The target was an XRE family transcriptional regulator from Eubacteriales.

Target sequence: MALQKNLADSMAAIRTERKKSLSEFAEELSISRSSLQDILKGKSNPTLSTVELIAKQLEVDPLMLLSCSKSEMHATVYLAHLLDWFQQLSIEQQQEFAAAVDTLFAILIGHKKEGKL

Starting antibody Fv, numbered sequentially along each chain: VH: EVQLVQSGPELKKPGASVKVSCKASGYTSTFRGLNWVRQAPGQGLEWMGWIFSGTGAPTYADDFKGRFVFSLDTSVSTAYLQISSLKAEDTAVYYCERDGSFDNWGQGTLVTVSS VL: DIQVTQSPSSLSASVGDRVTITCITSTDIKTFLNWYQQKPGKVPKLLISGADKLQPGVPSRFSGSGSGTDFTLTISSLQPEDVATYYCLQNNDDPDTFGQGTKVEIK

Predicted complex (target, then binder):
Amino acid sequence: MALQKNLADSMAAIRTERKKSLSEFAEELSISRSSLQDILKGKSNPTLSTVELIAKQLEVDPLMLLSCSKSEMHATVYLAHLLDWFQQLSIEQQQEFAAAVDTLFAILIGHKKEGKL
Amino acid sequence: EVQLVQSGPELKKPGASVKVSCKASGYTSTFRGLNWVRQAPGQGLEWMGWIFSGTGAPTYADDFKGRFVFSLDTSVSTAYLQISSLKAEDTAVYYCERDGSFDNWGQGTLVTVSS
Amino acid sequence: DIQVTQSPSSLSASVGDRVTITCITSTDIKTFLNWYQQKPGKVPKLLISGADKLQPGVPSRFSGSGSGTDFTLTISSLQPEDVATYYCLQNNDDPDTFGQGTKVEIK
């Protein structure tokens, strides 16, 4: 099942990133080791209430746990880190970042010719 | 600080049963996960399994599925290991250890099985 | 079950020697490996968690390294109080699995 696999992959990535052993992760989530292992192997069909409780304990969006393929999850985690860093910037720094991105985008579109812009 | 205090040594005959206790003291609001570890005389450590107060559902390593039963009484912050149909090879020290960290160990309970 | 092979099974070294103990696992366990010290007649003591995180109160001559399947405990300068049996434990997947132990002695 795609959703069971997405949940398994998301939770495995979070556990690895946070460096939690199987027991530590089970305790953090307030579930048994066997339930956690079944989820991580993609063999569990937990209720939506269970997924919401897991997401609450992990402090993540429950839709993030269900929506990613493995490659999409790496991108989603990277984008979440960028958004977190961006939100920590002052308004002036955010504006400078946006201007730099606009400049890079103009270069990539190829509107810039040598010696102009 | 949590301390784990285990019940005293047991001398049993083959076929009998034994129940080892492991009482958490200090602060009881954090009695969560507990591991059981066996060490036969002169041998290494064996992970037996884990039990969690939030679910009460034990996990057993394959070699300990059957005669070994973990249980909890959260009202007195005590975990139990029961071994039925004791065999001579069950002679060992049995440790409880808190929270999967293996940093807070009970003092061990020697169970001796001999005829 | 994940197999954990610890080597050597015993060693004898002089005070001041560098001692290396290895654990090899049958599958990738990332960094989820602990090292324990058990002195004769005592309960085990956690030295290193997560492959390389030295526990509070553990002397800095102890260090851990590795990831994936190959892990090493190093004692940079062996001391008399380090006479013990050392165990690794994988806690990545059920069941948790101990290595068979390495007995360290002073010659």

All structures and outcomes here were predicted by computation, not measured.

The first mutant combined heavy D99T and light F32D. Heavy D99 lay against the like-charged target E27, and light F32 covered target R15, T16, K19, K20 and S21. This variant was predicted to lose affinity, so the starting design remained the template, the base for further mutations. No reliable pose emerged. Replacing a broad aromatic contact with a small carboxylate was a plausible cause, though neither mutation was isolated.

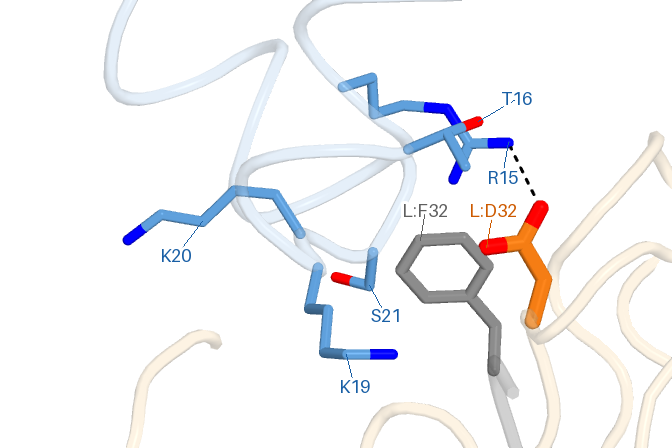
Light F32D beside target R15, T16 and K19 to S21, with the old side chain gray, the new one orange and target residues blue. Only one of the repeated predictions is pictured each time, with dashes for its possible hydrogen bonds; a bond that most other predictions lack is treated as absent in the text.

Light F32T was paired with light D94W, replacing the same ring and an aspartate that touched target L22 and Q37 and formed a salt bridge with target R33. The pair was computed to be unfavorable for binding. The mutant could not be placed with confidence, and losing either the ring or the charge could have been responsible.

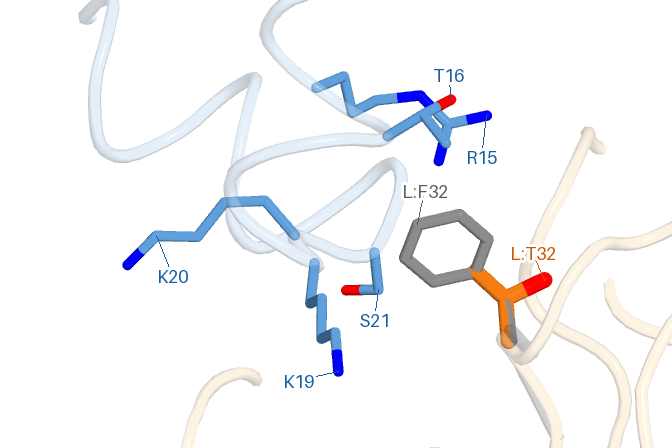
Light F32T, laid onto the template's pose, near target R15, T16 and K19 to S21.

Heavy T55I changed a CDR-H2 threonine that rested on target I31. Swapping it in was predicted to make a stronger binder, and the mutant became the template. The isoleucine reached across target S30, I31 and S32, suggesting that a larger nonpolar side chain suited this loop. Light D94 also gained packing on target R33 and a backbone hydrogen bond to target Q37, while heavy F52 left target S30.

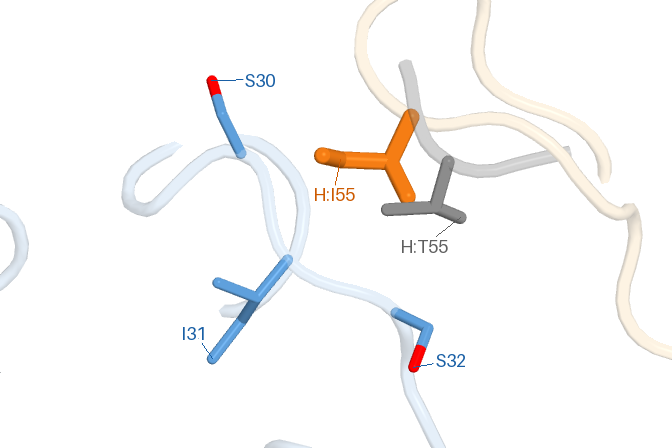
Heavy T55I beside target S30, I31 and S32.

Heavy N35L and heavy F52W replaced an asparagine that grazed target S23 and a ring that lay on target E27. In the model, they appeared to leave the antibody far worse at binding. With no dependable pose, the contacts offered no explanation, although crowding by tryptophan and loss of the polar asparagine were both possible.

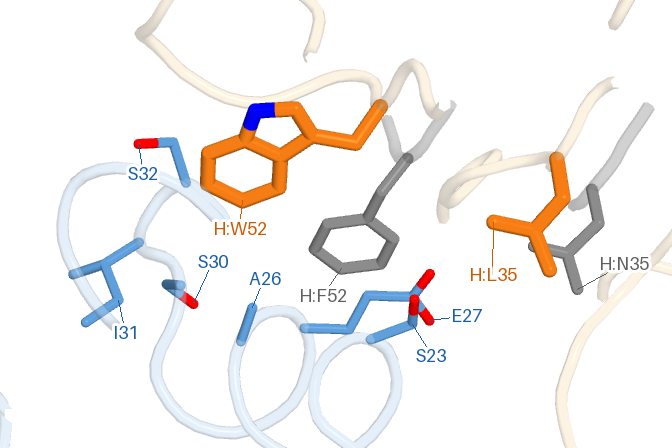
Heavy F52W and heavy N35L near target S23, A26, E27 and S30 to S32.

Heavy D99T was next combined with light D93E. In this template, heavy D99 only brushed target S21, S23 and E24, and light D93 was similarly marginal at target L22, R33, Q37 and K41. The variant gained predicted affinity, and both mutations were carried forward. Heavy T99 settled against target S23 and E27 and hydrogen-bonded to the glutamate, as heavy W50 now did too, while light E93 stayed peripheral. Trading a negative charge for a hydroxyl beside an acidic patch seemed the likelier benefit, but the two mutations were not separated.

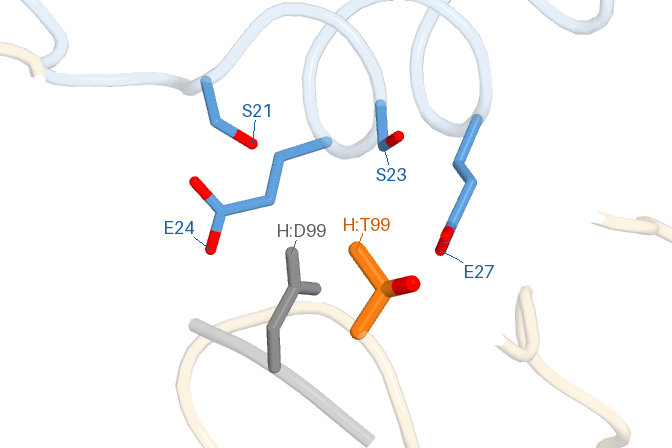
Heavy D99T beside target S21, S23, E24 and E27.

Heavy G33N and heavy F52A altered two neighbors of target E27, which the glycine bound through its backbone and the phenylalanine touched with its ring. The modelled effect on binding was unfavorable. Heavy N33 made its own hydrogen bond to target E27, but heavy W50 and T99 lost theirs, and heavy A52 had no stable contact. The new bond may not have repaid the disturbance around it.

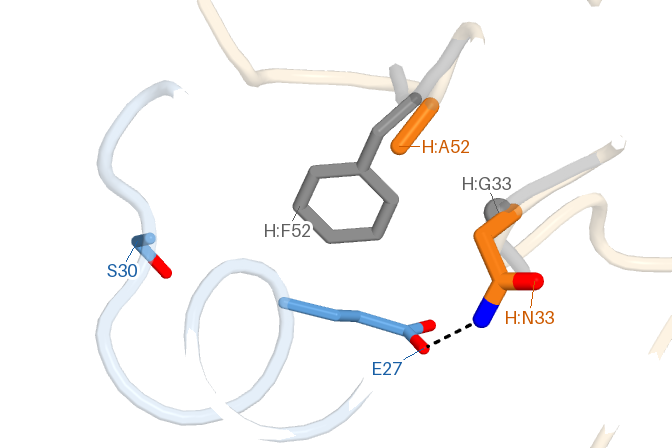
Heavy G33N and heavy F52A near target E27 and S30.

Heavy F52P, made alone, removed the ring that leaned on target E27. The swap was predicted to give about as good a binder, and the template kept phenylalanine. Proline made no lasting contact, and heavy W50 and T99 lost their hydrogen bonds to target E27, but heavy S53 formed one. The ring therefore seemed dispensable, perhaps because the serine compensated.

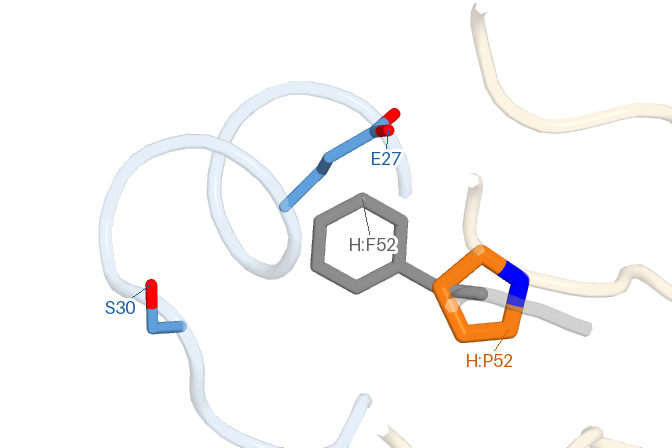
Heavy F52P near target E27 and S30.

Light T31I and light K53T changed residues in CDR-L1 and CDR-L2 that had no consistent contact with the target. In the model, the antibody appeared better at binding, and both mutations entered the template. Light I31 lay against target T16 and K19, light F32 regained contact with target T16, and light T53 just reached target K19. Added nonpolar packing probably helped, though removing a positive charge near the target lysine could also have contributed.

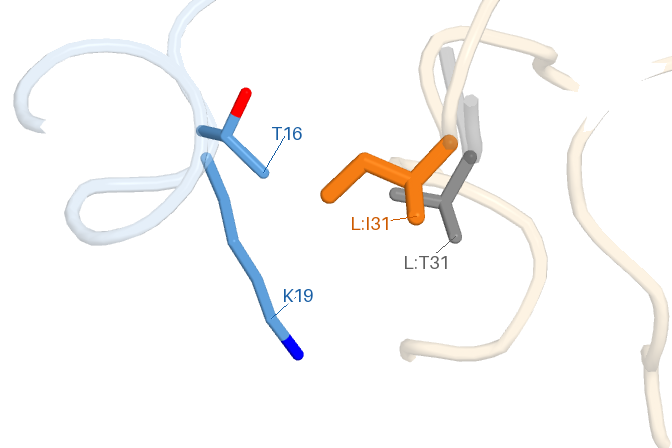
Light T31I beside target T16 and K19.

Heavy G33R and light D94R replaced the glycine bonded to target E27 and the aspartate that engaged target R33 and Q37. This variant was predicted to lose a great deal of affinity. It yielded no trustworthy pose. An arginine facing target R33 would presumably turn attraction into repulsion, and another might not fit in the space of a glycine.

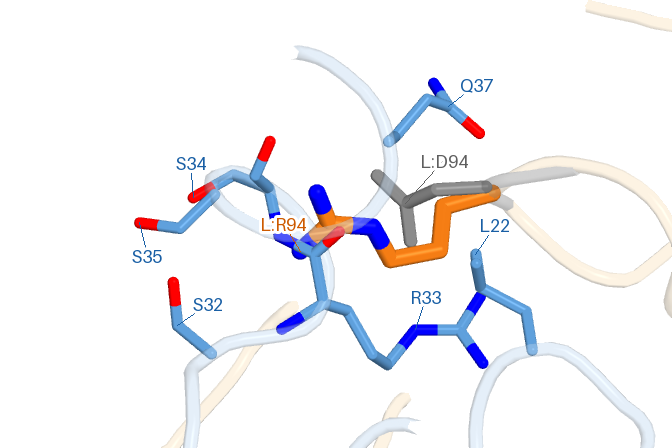
Light D94R, laid onto the template's pose, near target L22, R33 and Q37.

Heavy F52Y came with heavy T99L. Both old residues touched target E27, and the threonine also hydrogen-bonded to it and contacted target S23. The combination was computed to be unfavorable. Tyrosine preserved the ring's contact, whereas leucine kept only target S23. The missing threonine hydroxyl was the more apparent cause, although a cost from tyrosine could not be excluded.

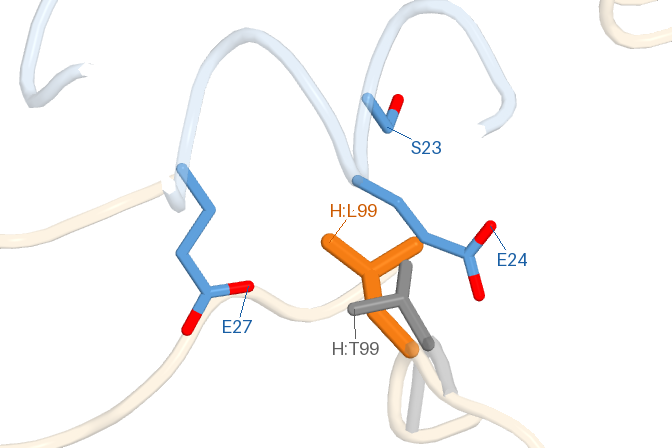
Heavy T99L beside target S23, E24 and E27.

Heavy I55T and light I31T restored two starting threonines, where the isoleucines had covered target S30 to S32 and target T16 and K19, respectively. Swapping them back was predicted to leave a weaker binder. Heavy T55 still reached the same loop residues, but light T31 lost steady contact and light F32 let go of target T16. This fitted a benefit from the isoleucines without showing how it was shared.

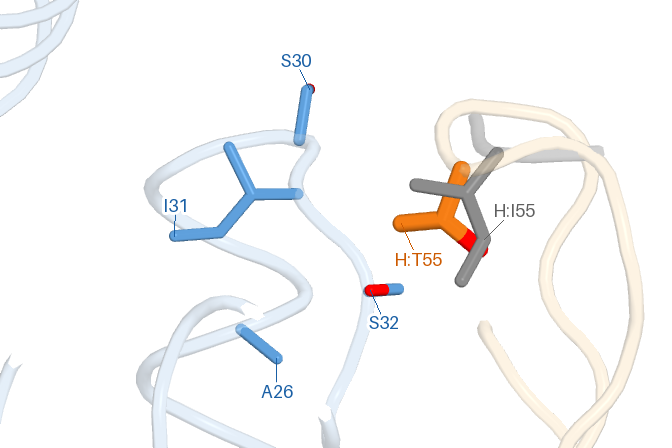
Heavy I55T near target A26 and S30 to S32.

Light D94E lengthened the CDR-L3 acid that had a salt bridge with target R33 and a backbone hydrogen bond to target Q37. In the model, it appeared to leave the antibody worse at binding. Glutamate retained the same contacts, so they did not explain the loss. The longer side chain may have paid more in strain or flexibility to make them.

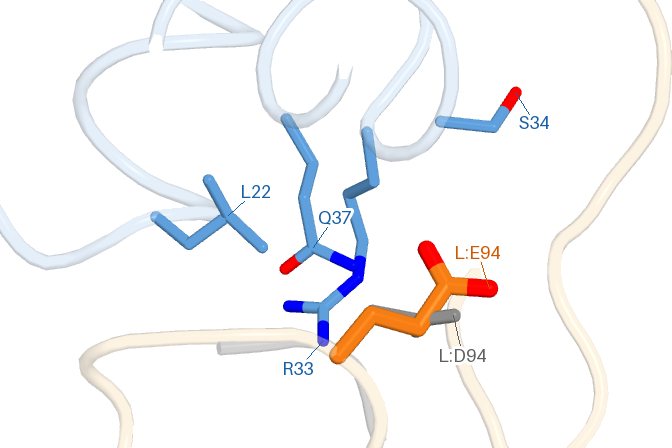
Light D94E near target L22, R33, S34 and Q37.

Light D96G removed the other aspartate that formed a salt bridge with target R33. The variant's predicted affinity fell sharply. No convincing pose remained. As a single mutation, it marked this aspartate as important, probably for anchoring the target arginine, though glycine may also have loosened CDR-L3.

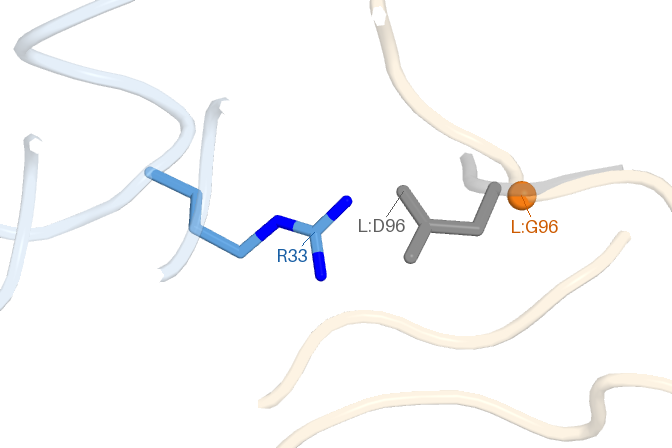
Light D96G beside target R33.

Light F32S replaced the ring that spanned target R15, T16 and K19 to S21. Its computed effect on binding was unfavorable. Serine hydrogen-bonded to target R15 but kept none of the packing. Light K30 also no longer sat close to the like-charged target R15, yet neither change apparently made up for the broad aromatic surface.

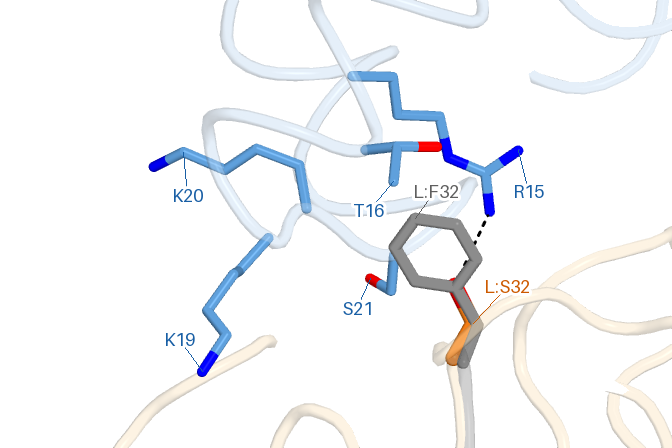
Light F32S beside target R15, T16 and K19 to S21.

Heavy F52R and light F32Q exchanged two rings, the first on target E27 and the second on the target patch from R15 to S21. Swapping them in was predicted to give a far weaker binder. Heavy R52 formed a salt bridge with target E27, but heavy W50 and T99 lost their hydrogen bonds to it. Light Q32 bonded to the backbone of target K19 and S21 and packed only against target K20 and S21. The new polar contacts seemed worth less than those they displaced.

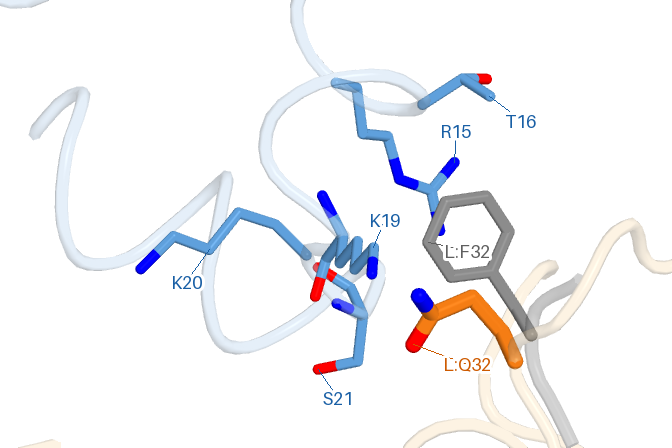
Light F32Q beside target R15, T16 and K19 to S21.

Heavy I55K and light P95D replaced the isoleucine on target S30 to S32 and a proline that skimmed target R33. In the model, the antibody appeared worse at binding. Heavy K55 only grazed the loop, and light D95 made little contact with target R33. Heavy W50 and T99 lost their hydrogen bonds to target E27, and a salt bridge to target K41 passed from light E93 to light D94. Reduced packing or a CDR-L3 reshaped without its proline could each have contributed.

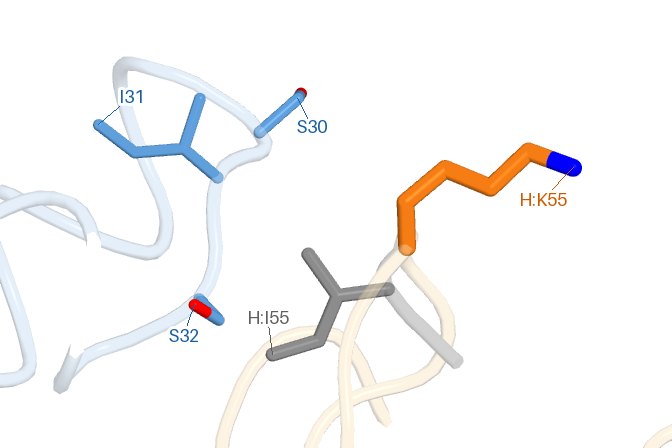
Heavy I55K beside target S30, I31 and S32.

Heavy S101A was combined with light N91R. The serine brushed target E24, while the asparagine rested on target S21 and shared a backbone hydrogen bond with target L22. This variant was predicted to lose affinity. Heavy A101 stayed marginal, and light R91 kept the backbone bond but lost the packing. Heavy I55 and light F32 also lost contact with target S32 and T16, respectively, so the bulky arginine may have shifted the fit, though it was not tested alone.

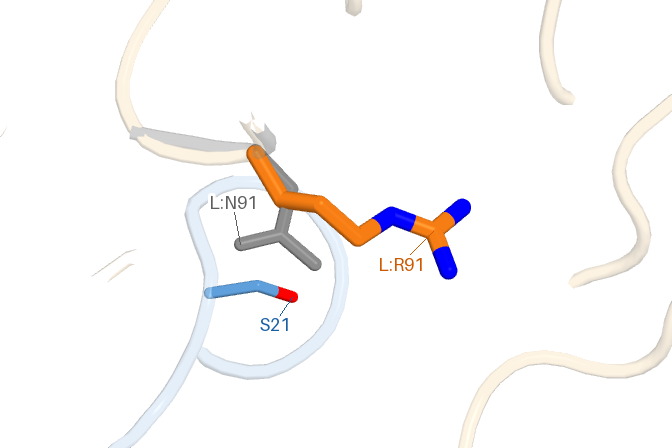
Light N91R beside target S21.

The best design carried heavy T55I and D99T with light T31I, K53T and D93E. It was predicted to bind far better than the start, with moderate confidence in the modelled interface.

Final sequence: VH: EVQLVQSGPELKKPGASVKVSCKASGYTSTFRGLNWVRQAPGQGLEWMGWIFSGIGAPTYADDFKGRFVFSLDTSVSTAYLQISSLKAEDTAVYYCERTGSFDNWGQGTLVTVSS VL: DIQVTQSPSSLSASVGDRVTITCITSTDIKIFLNWYQQKPGKVPKLLISGADTLQPGVPSRFSGSGSGTDFTLTISSLQPEDVATYYCLQNNEDPDTFGQGTKVEIK

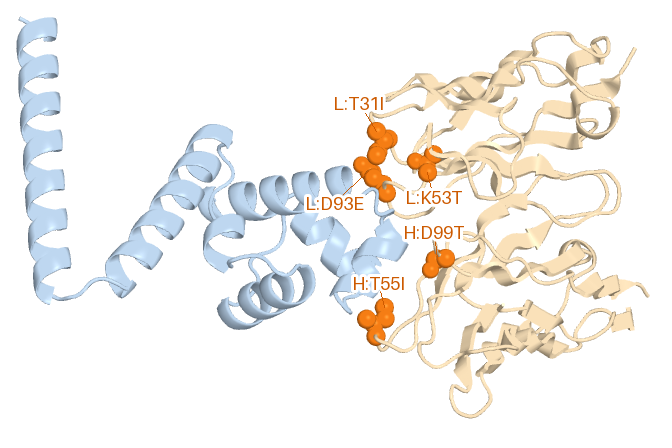
The final complex, with the target pale blue, the binder pale orange and side chains that differ from the start as orange spheres.

Taken together, the predictions favored aspartates at light 94 and 96 around target R33, where even glutamate at light 94 fell short. They favored nonpolar cover on two patches: light F32 and I31 around target T16 and K19, and heavy I55 on the target loop from S30 to S32. At target E27 they preferred neutral hydrogen-bond donors, namely heavy T99, heavy W50 and the backbone of heavy G33, while heavy 52 tolerated proline. Light N91 and N92 supplied hydrogen bonds to target L22 and R15, and light D52 and E93 formed salt bridges with target K19 and K41, though their separate contributions were unknown. The predictions argued against removing either acid at target R33 and against trading broad packing for small polar contacts, and every mutant that introduced arginine or lysine, always alongside another mutation, fared worse.